The target is the bacterial small ribosomal subunit protein bS18.

Target sequence: MEEKSNRSARDFRRGRPRRSRRKVCIFCAEHVDHVDYKDLNRLSKLISENGKILPRRMTGTCAGHQRHVTTAIKRARQVALLPYTDA

Starting binder sequence: SATAGLSPAERERFLRMSDMMLDRLGMMLERIERMQNRLRDLADTDRNDRMIDALERMDDRINEMQQETLDQ

In silico complex, binder last:
């Protein structure tokens, strides 16, 4: 058996896992250690139109940065930069 | 207004407790991610794939709890 890049006809043997799960954490890619609560362009991409936080599987945010994202959203809501849900 | 109707001291205590909850949820997410990564490194089996999928659902539930905490 030979493992090759995905989509090869020879990679038929056993169902390969979807290792193409390659959503990249935007904060890791930019080498950002802190999530800036005033960066609304970035934060708006991490919440739904209803203001709810999007799951990590949809945004690709790593677990470490997700902790910072939730804190940043909390701060942004406190200073009225982001809405609360159901508002 | 996540803290409407609370005194300043009560509001501060509530905000500290929600910070502690977000920290705890974040640590659970990091543990889930480490378990998924370990499973991906071990073997490409149906059992490991099912466990990775189950951990993904737990991750989703923890994200829901993060949102609930943010709404408090």

All structures and binding effects described here are inferred by computation, not observed in an experiment.

## Mutant 1: Q67K

The starting binder is the first template, the best design so far, on which an edit is made. Its Q67, in helix 2, lies against target K52 and I53 and hydrogen bonds to the I53 backbone. Which way does predicted affinity move with Q67K?

Prediction: Sharply downward, so the edit is dropped. The mutant has no reliable modelled placement on the target. A likely reason is that lysine brings a longer, positively charged side chain next to target K52.

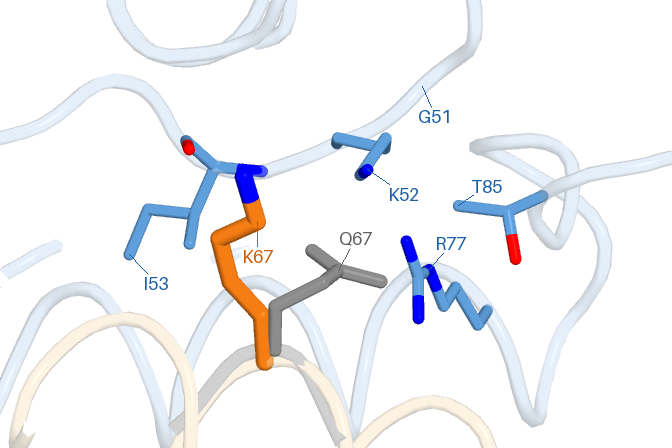
Q67K overlaid on the template's pose near target K52, I53 and R77, with the old side chain in gray, the new one in orange and target residues in blue. These views use one predicted model apiece and draw its polar contacts as dashes; the text follows the consensus of the predictions, so the two can differ.

## Mutant 2: D59T

Binder D59, in helix 2, rests against target R56 and forms a salt bridge with it. Does the D59T mutant show higher predicted affinity than the template?

Prediction: No, much lower, and D59 stays. No dependable complex emerges. Threonine is neutral and cannot replace the charge pairing with the arginine, which probably accounts for the loss.

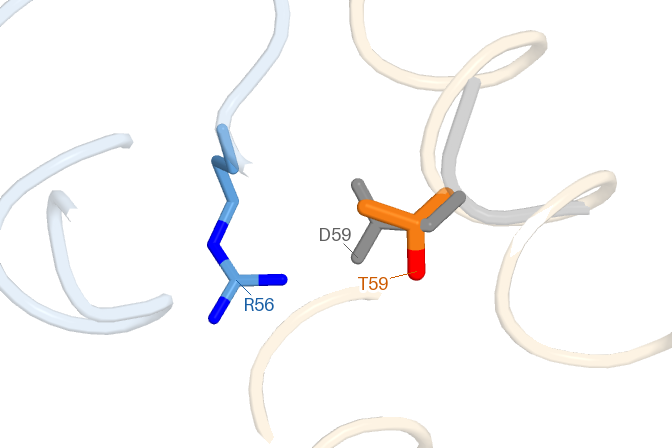
D59T overlaid on the template's pose, beside target R56.

## Mutant 3: E33K

In helix 1, binder E33 forms a salt bridge with target R56, touches target A63 and hydrogen bonds to that alanine's backbone. Is E33K expected to strengthen the binder's hold on the target?

Prediction: No, binding gets far weaker, and the edit is discarded. The bound arrangement becomes uncertain. Reversing the charge plausibly turns attraction to target R56 into repulsion, and a lysine side chain cannot accept a hydrogen bond.

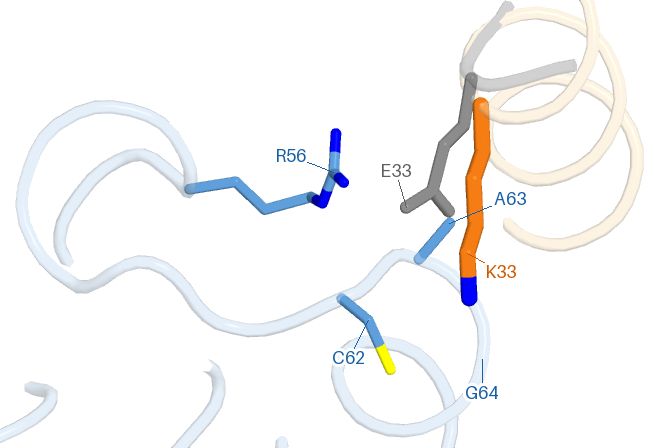
E33K placed on the template's pose, with target R56, C62, A63 and G64.

## Mutant 4: Q66N

Binder Q66, in helix 2, sits against target T70. In which direction does Q66N move the computed affinity?

Prediction: Steeply downward, leaving the template unchanged. The mutant cannot be positioned on the target with confidence. Asparagine keeps the amide but is one carbon shorter, so it may offer too little nonpolar surface to target T70.

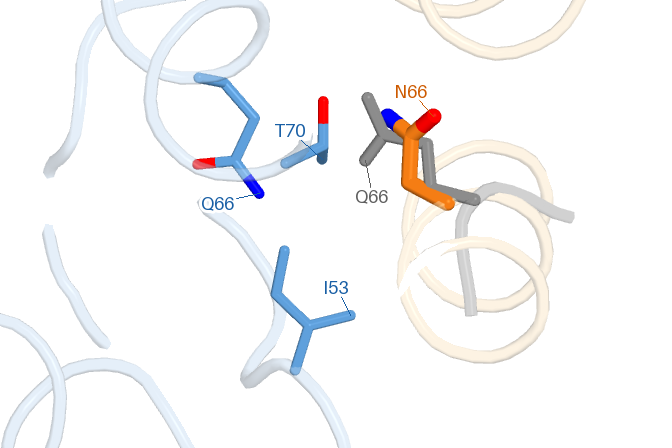
Binder edit Q66N on the template's pose, with target I53, Q66 and T70.

## Mutant 5: L15F

Binder L15, in helix 1, hydrogen bonds through its backbone to target K74. Is the L15F mutant predicted to bind more tightly than the template?

Prediction: No, far less tightly, so L15 remains. No trustworthy binding mode is found. A backbone bond does not itself explain a side-chain preference, though the aromatic ring may fit poorly in the space leucine occupies.

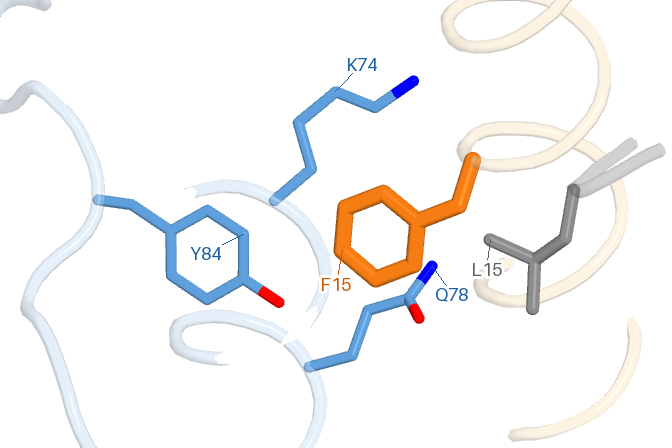
L15F with target K74, Q78 and Y84.

## Mutant 6: Q67N

Binder Q67 contacts target K52 and I53, with a hydrogen bond to the I53 backbone. Does Q67N strengthen the modelled hold on the target?

Prediction: Yes, it greatly strengthens binding, and this mutant becomes the template. N67 keeps the same contacts. Elsewhere, binder D71 gains a salt bridge with target K52, while binder S18 loses its hydrogen bond to target K74. The shorter amide may let helix 2 settle more snugly against this target loop, without the positive charge that lysine brings.

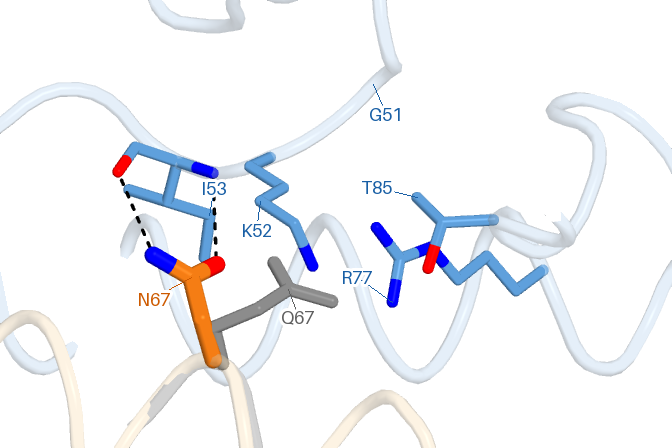
Q67N with target K52, I53, R77 and T85.

## Mutant 7: L15D

In the new template, binder L15 only grazes target K74. Where does predicted affinity go with L15D?

Prediction: Far downward, and leucine is retained. D15 makes a backbone hydrogen bond to target K74 but no salt bridge. Binder D60 stops packing against target R57, and binder N63 loses its hydrogen bond to the target I53 backbone. Since phenylalanine also fares badly, leucine's particular size and nonpolar shape may help keep the helices seated.

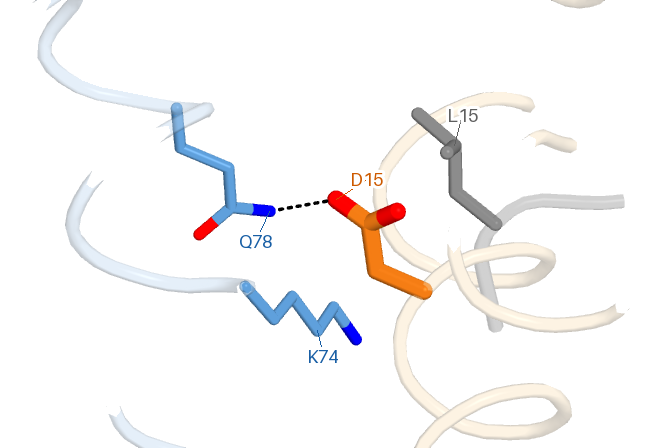
L15D beside target K74 and Q78.

## Mutant 8: Q66I

Binder Q66 now makes only glancing contact with target Q66 and T70. Does the Q66I mutant show enhanced computed affinity over the template?

Prediction: Yes, enhanced, so the template now carries Q66I+Q67N. I66 packs against target T70. Binder E33 gains packing with target R56 and binder N63 a hydrogen bond to target Q66, while binder E30 loses contact with target G64. Isoleucine probably suits the threonine's methyl group better than an amide does, consistent with the poor result for asparagine here.

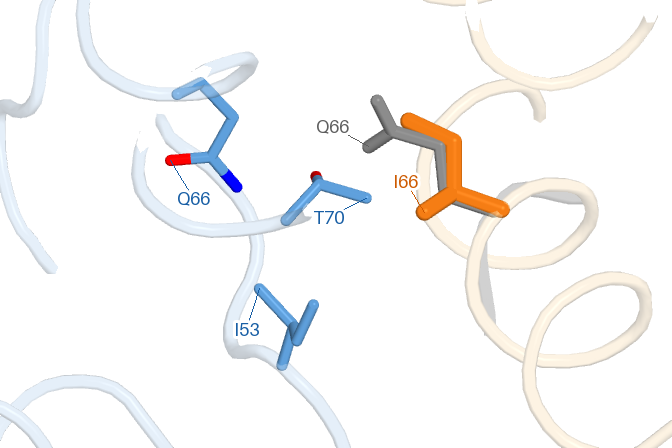
Binder edit Q66I with target I53, Q66 and T70.

## Mutant 9: L70D

Near the end of helix 2, binder L70 nestles against target I53, T70 and K74. Is L70D expected to tighten the binder's grip?

Prediction: No, binding gets much weaker, and L70 is kept. D70 still touches target K74 and forms a salt bridge and a backbone hydrogen bond with target R77. However, binder D71 loses its own bridge to that arginine, and binder L22 loses contact with target T70. The edit seems to give up nonpolar packing merely to swap one salt bridge for another.

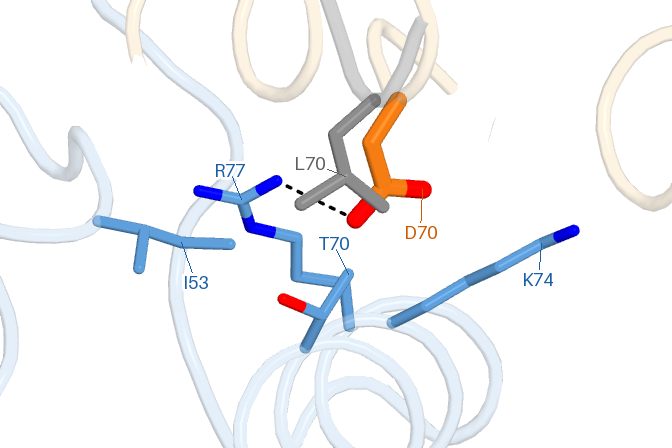
L70D among target I53, T70, K74 and R77.

## Mutant 10: A43G

Binder A43 lies in the loop between the helices and has no lasting contact with the target. Which way does modelled affinity move with A43G?

Prediction: Nowhere much; it stays put, as does the template. Glycine makes no steady contact either, and the loop apparently tolerates the added flexibility.

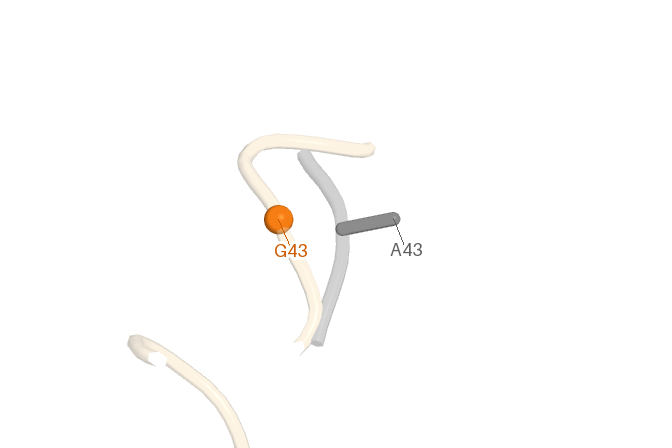
A43G, with no target residue near enough to draw.

## Mutant 11: I62V

Binder I62 belongs to helix 2 but does not consistently touch the target. Does the I62V mutant have greater predicted affinity than the template?

Prediction: No, comparable, and the edit is not carried forward. Valine likewise stays out of the interface, so trimming one carbon probably changes little that the target encounters.

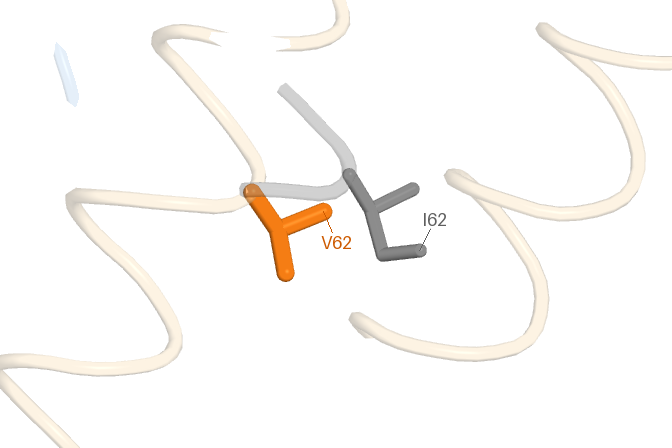
I62V, with no target residue within drawing range.

## Mutant 12: N63L

Binder N63, in helix 2, leans on target P55 and hydrogen bonds to target Q66 and the target I53 backbone. Does N63L strengthen the computed hold on the target?

Prediction: No, binding weakens greatly, so N63 stays. The mutant yields no convincing bound structure. Leucine is similar in size, but its side chain cannot hydrogen bond, which likely leaves both polar partners unsatisfied.

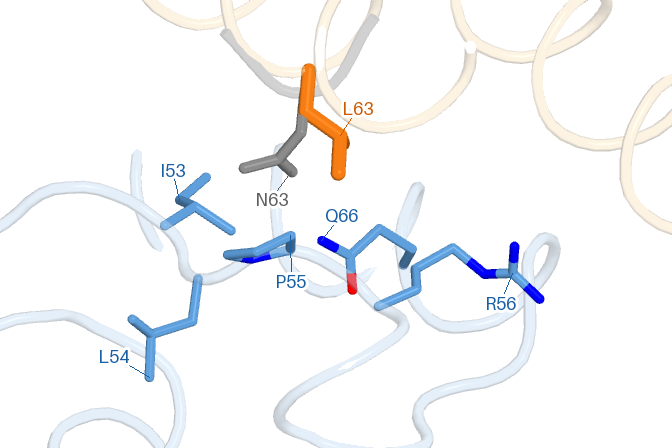
N63L superimposed on the template's pose, near target I53, P55 and Q66.

## Mutant 13: D44S

Binder D44, in the connecting loop, just brushes target R16. In which direction does expected affinity move with D44S?

Prediction: Neither; it is about level, and the template stands. S44 has no persistent target contact, suggesting that the aspartate's faint contact contributes little.

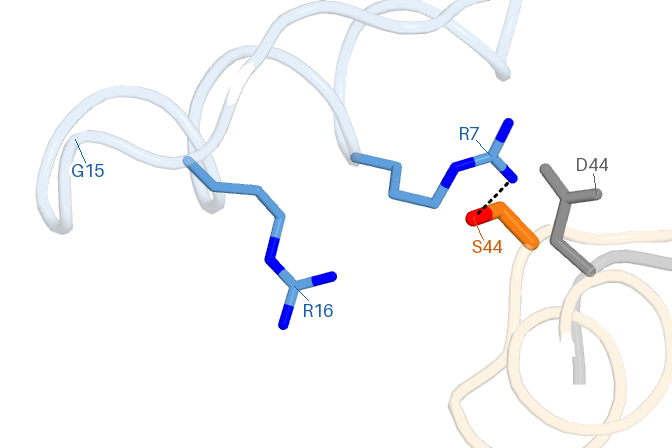
D44S with target R7, G15 and R16.

## Mutant 14: E56F

Binder E56, in helix 2, lies alongside target R57. Does the E56F mutant improve on the template's predicted affinity?

Prediction: No, it is greatly diminished, and the edit is set aside. How the mutant would sit on the target is unclear. Even without a salt bridge, glutamate probably complements this arginine-rich patch better than a bulky, uncharged ring.

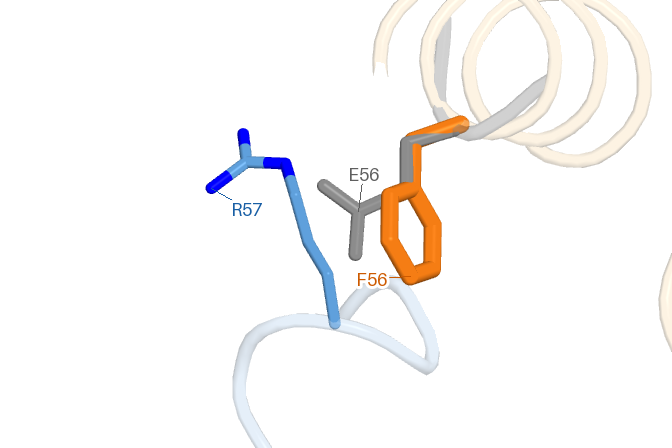
E56F laid onto the template's pose, beside target R57.

## Mutant 15: D71L

At the tip of helix 2, binder D71 forms a salt bridge with target R77, and both touches and hydrogen bonds to target T85. Is D71L predicted to give the binder a firmer hold?

Prediction: No, binding gets far weaker, and D71 is retained. Leucine finds no stable partner, the binder shifts on the target, and binder L22 comes away from target T70. The carboxylate likely anchors this end of the helix.

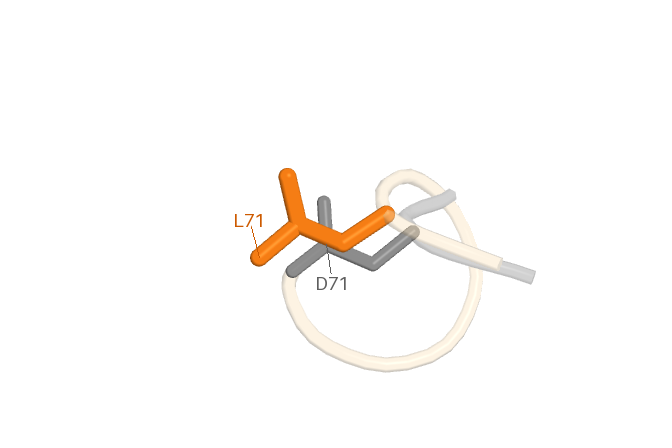
D71L with the old binder laid onto the new pose and no target residue close enough to show.

## Mutant 16: D44Q

Binder loop residue D44 has only a marginal contact with target R16. Which way does computed affinity move with D44Q?

Prediction: It stays roughly where it is, and the edit is not adopted. Q44 rests against target R19 with no evident benefit. With aspartate, serine and glutamine all comparable, this position appears to matter little.

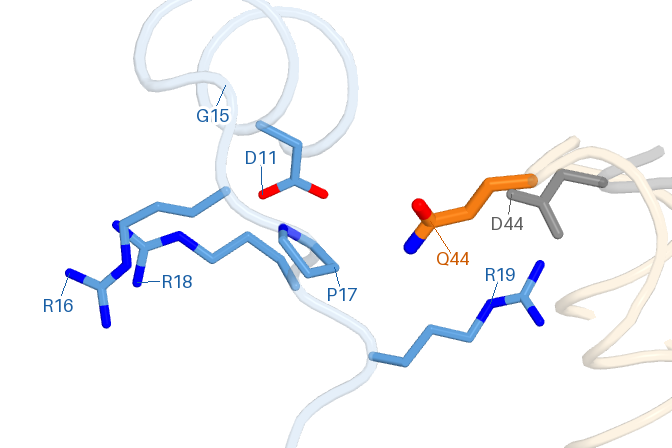
D44Q near target R16, P17, R18 and R19.

## Which design ranks highest?

The best design is Q66I+Q67N, predicted to bind far better than the starting binder and modelled with a confident interface.

Final binder sequence: SATAGLSPAERERFLRMSDMMLDRLGMMLERIERMQNRLRDLADTDRNDRMIDALERMDDRINEMINETLDQ

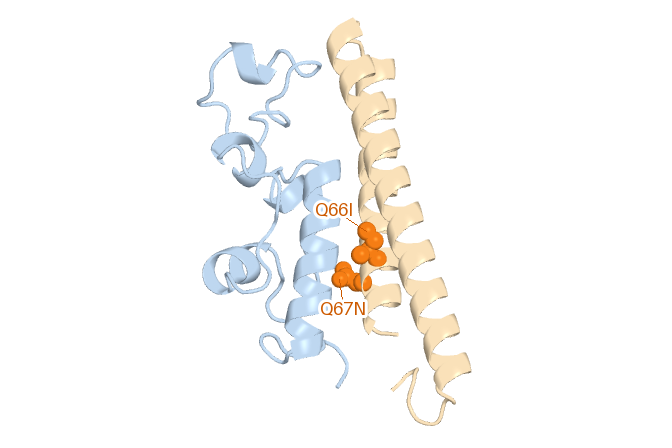
The whole final complex, with the target in pale blue, the binder in pale orange and the Q66I+Q67N side chains as orange spheres.

## What does this target want from a binder?

The predictions favor two helices that present acidic side chains to a strongly basic surface. On helix 1, binder D19, D23 and E33 pair with target K74, R67 and R56, respectively. On helix 2, binder D59, D60 and D71 pair with target R56, R57 and R77, and binder E56 lies against target R57. Edits support the importance of E33, E56, D59 and D71; the other roles rest on modelled contacts alone.

Between these charges, the predictions favor short amides at binder positions 63 and 67, where asparagines hydrogen bond to the target I53 backbone. Around target T70 they favor aliphatic side chains, supplied by binder I66 and L70 along with the untested L22. Leucine is also preferred at binder position 15, despite little direct contact.

The changes predicted to be worth avoiding in the binder are removing or reversing the interface's negative charges, lysine at 67, leucine at 63, asparagine at 66 and phenylalanine at 15. Extra negative charge is no general remedy, since aspartate in place of binder L15 or L70 sharply lowers predicted affinity. The edits tried at binder positions 43, 44 and 62 make little predicted difference.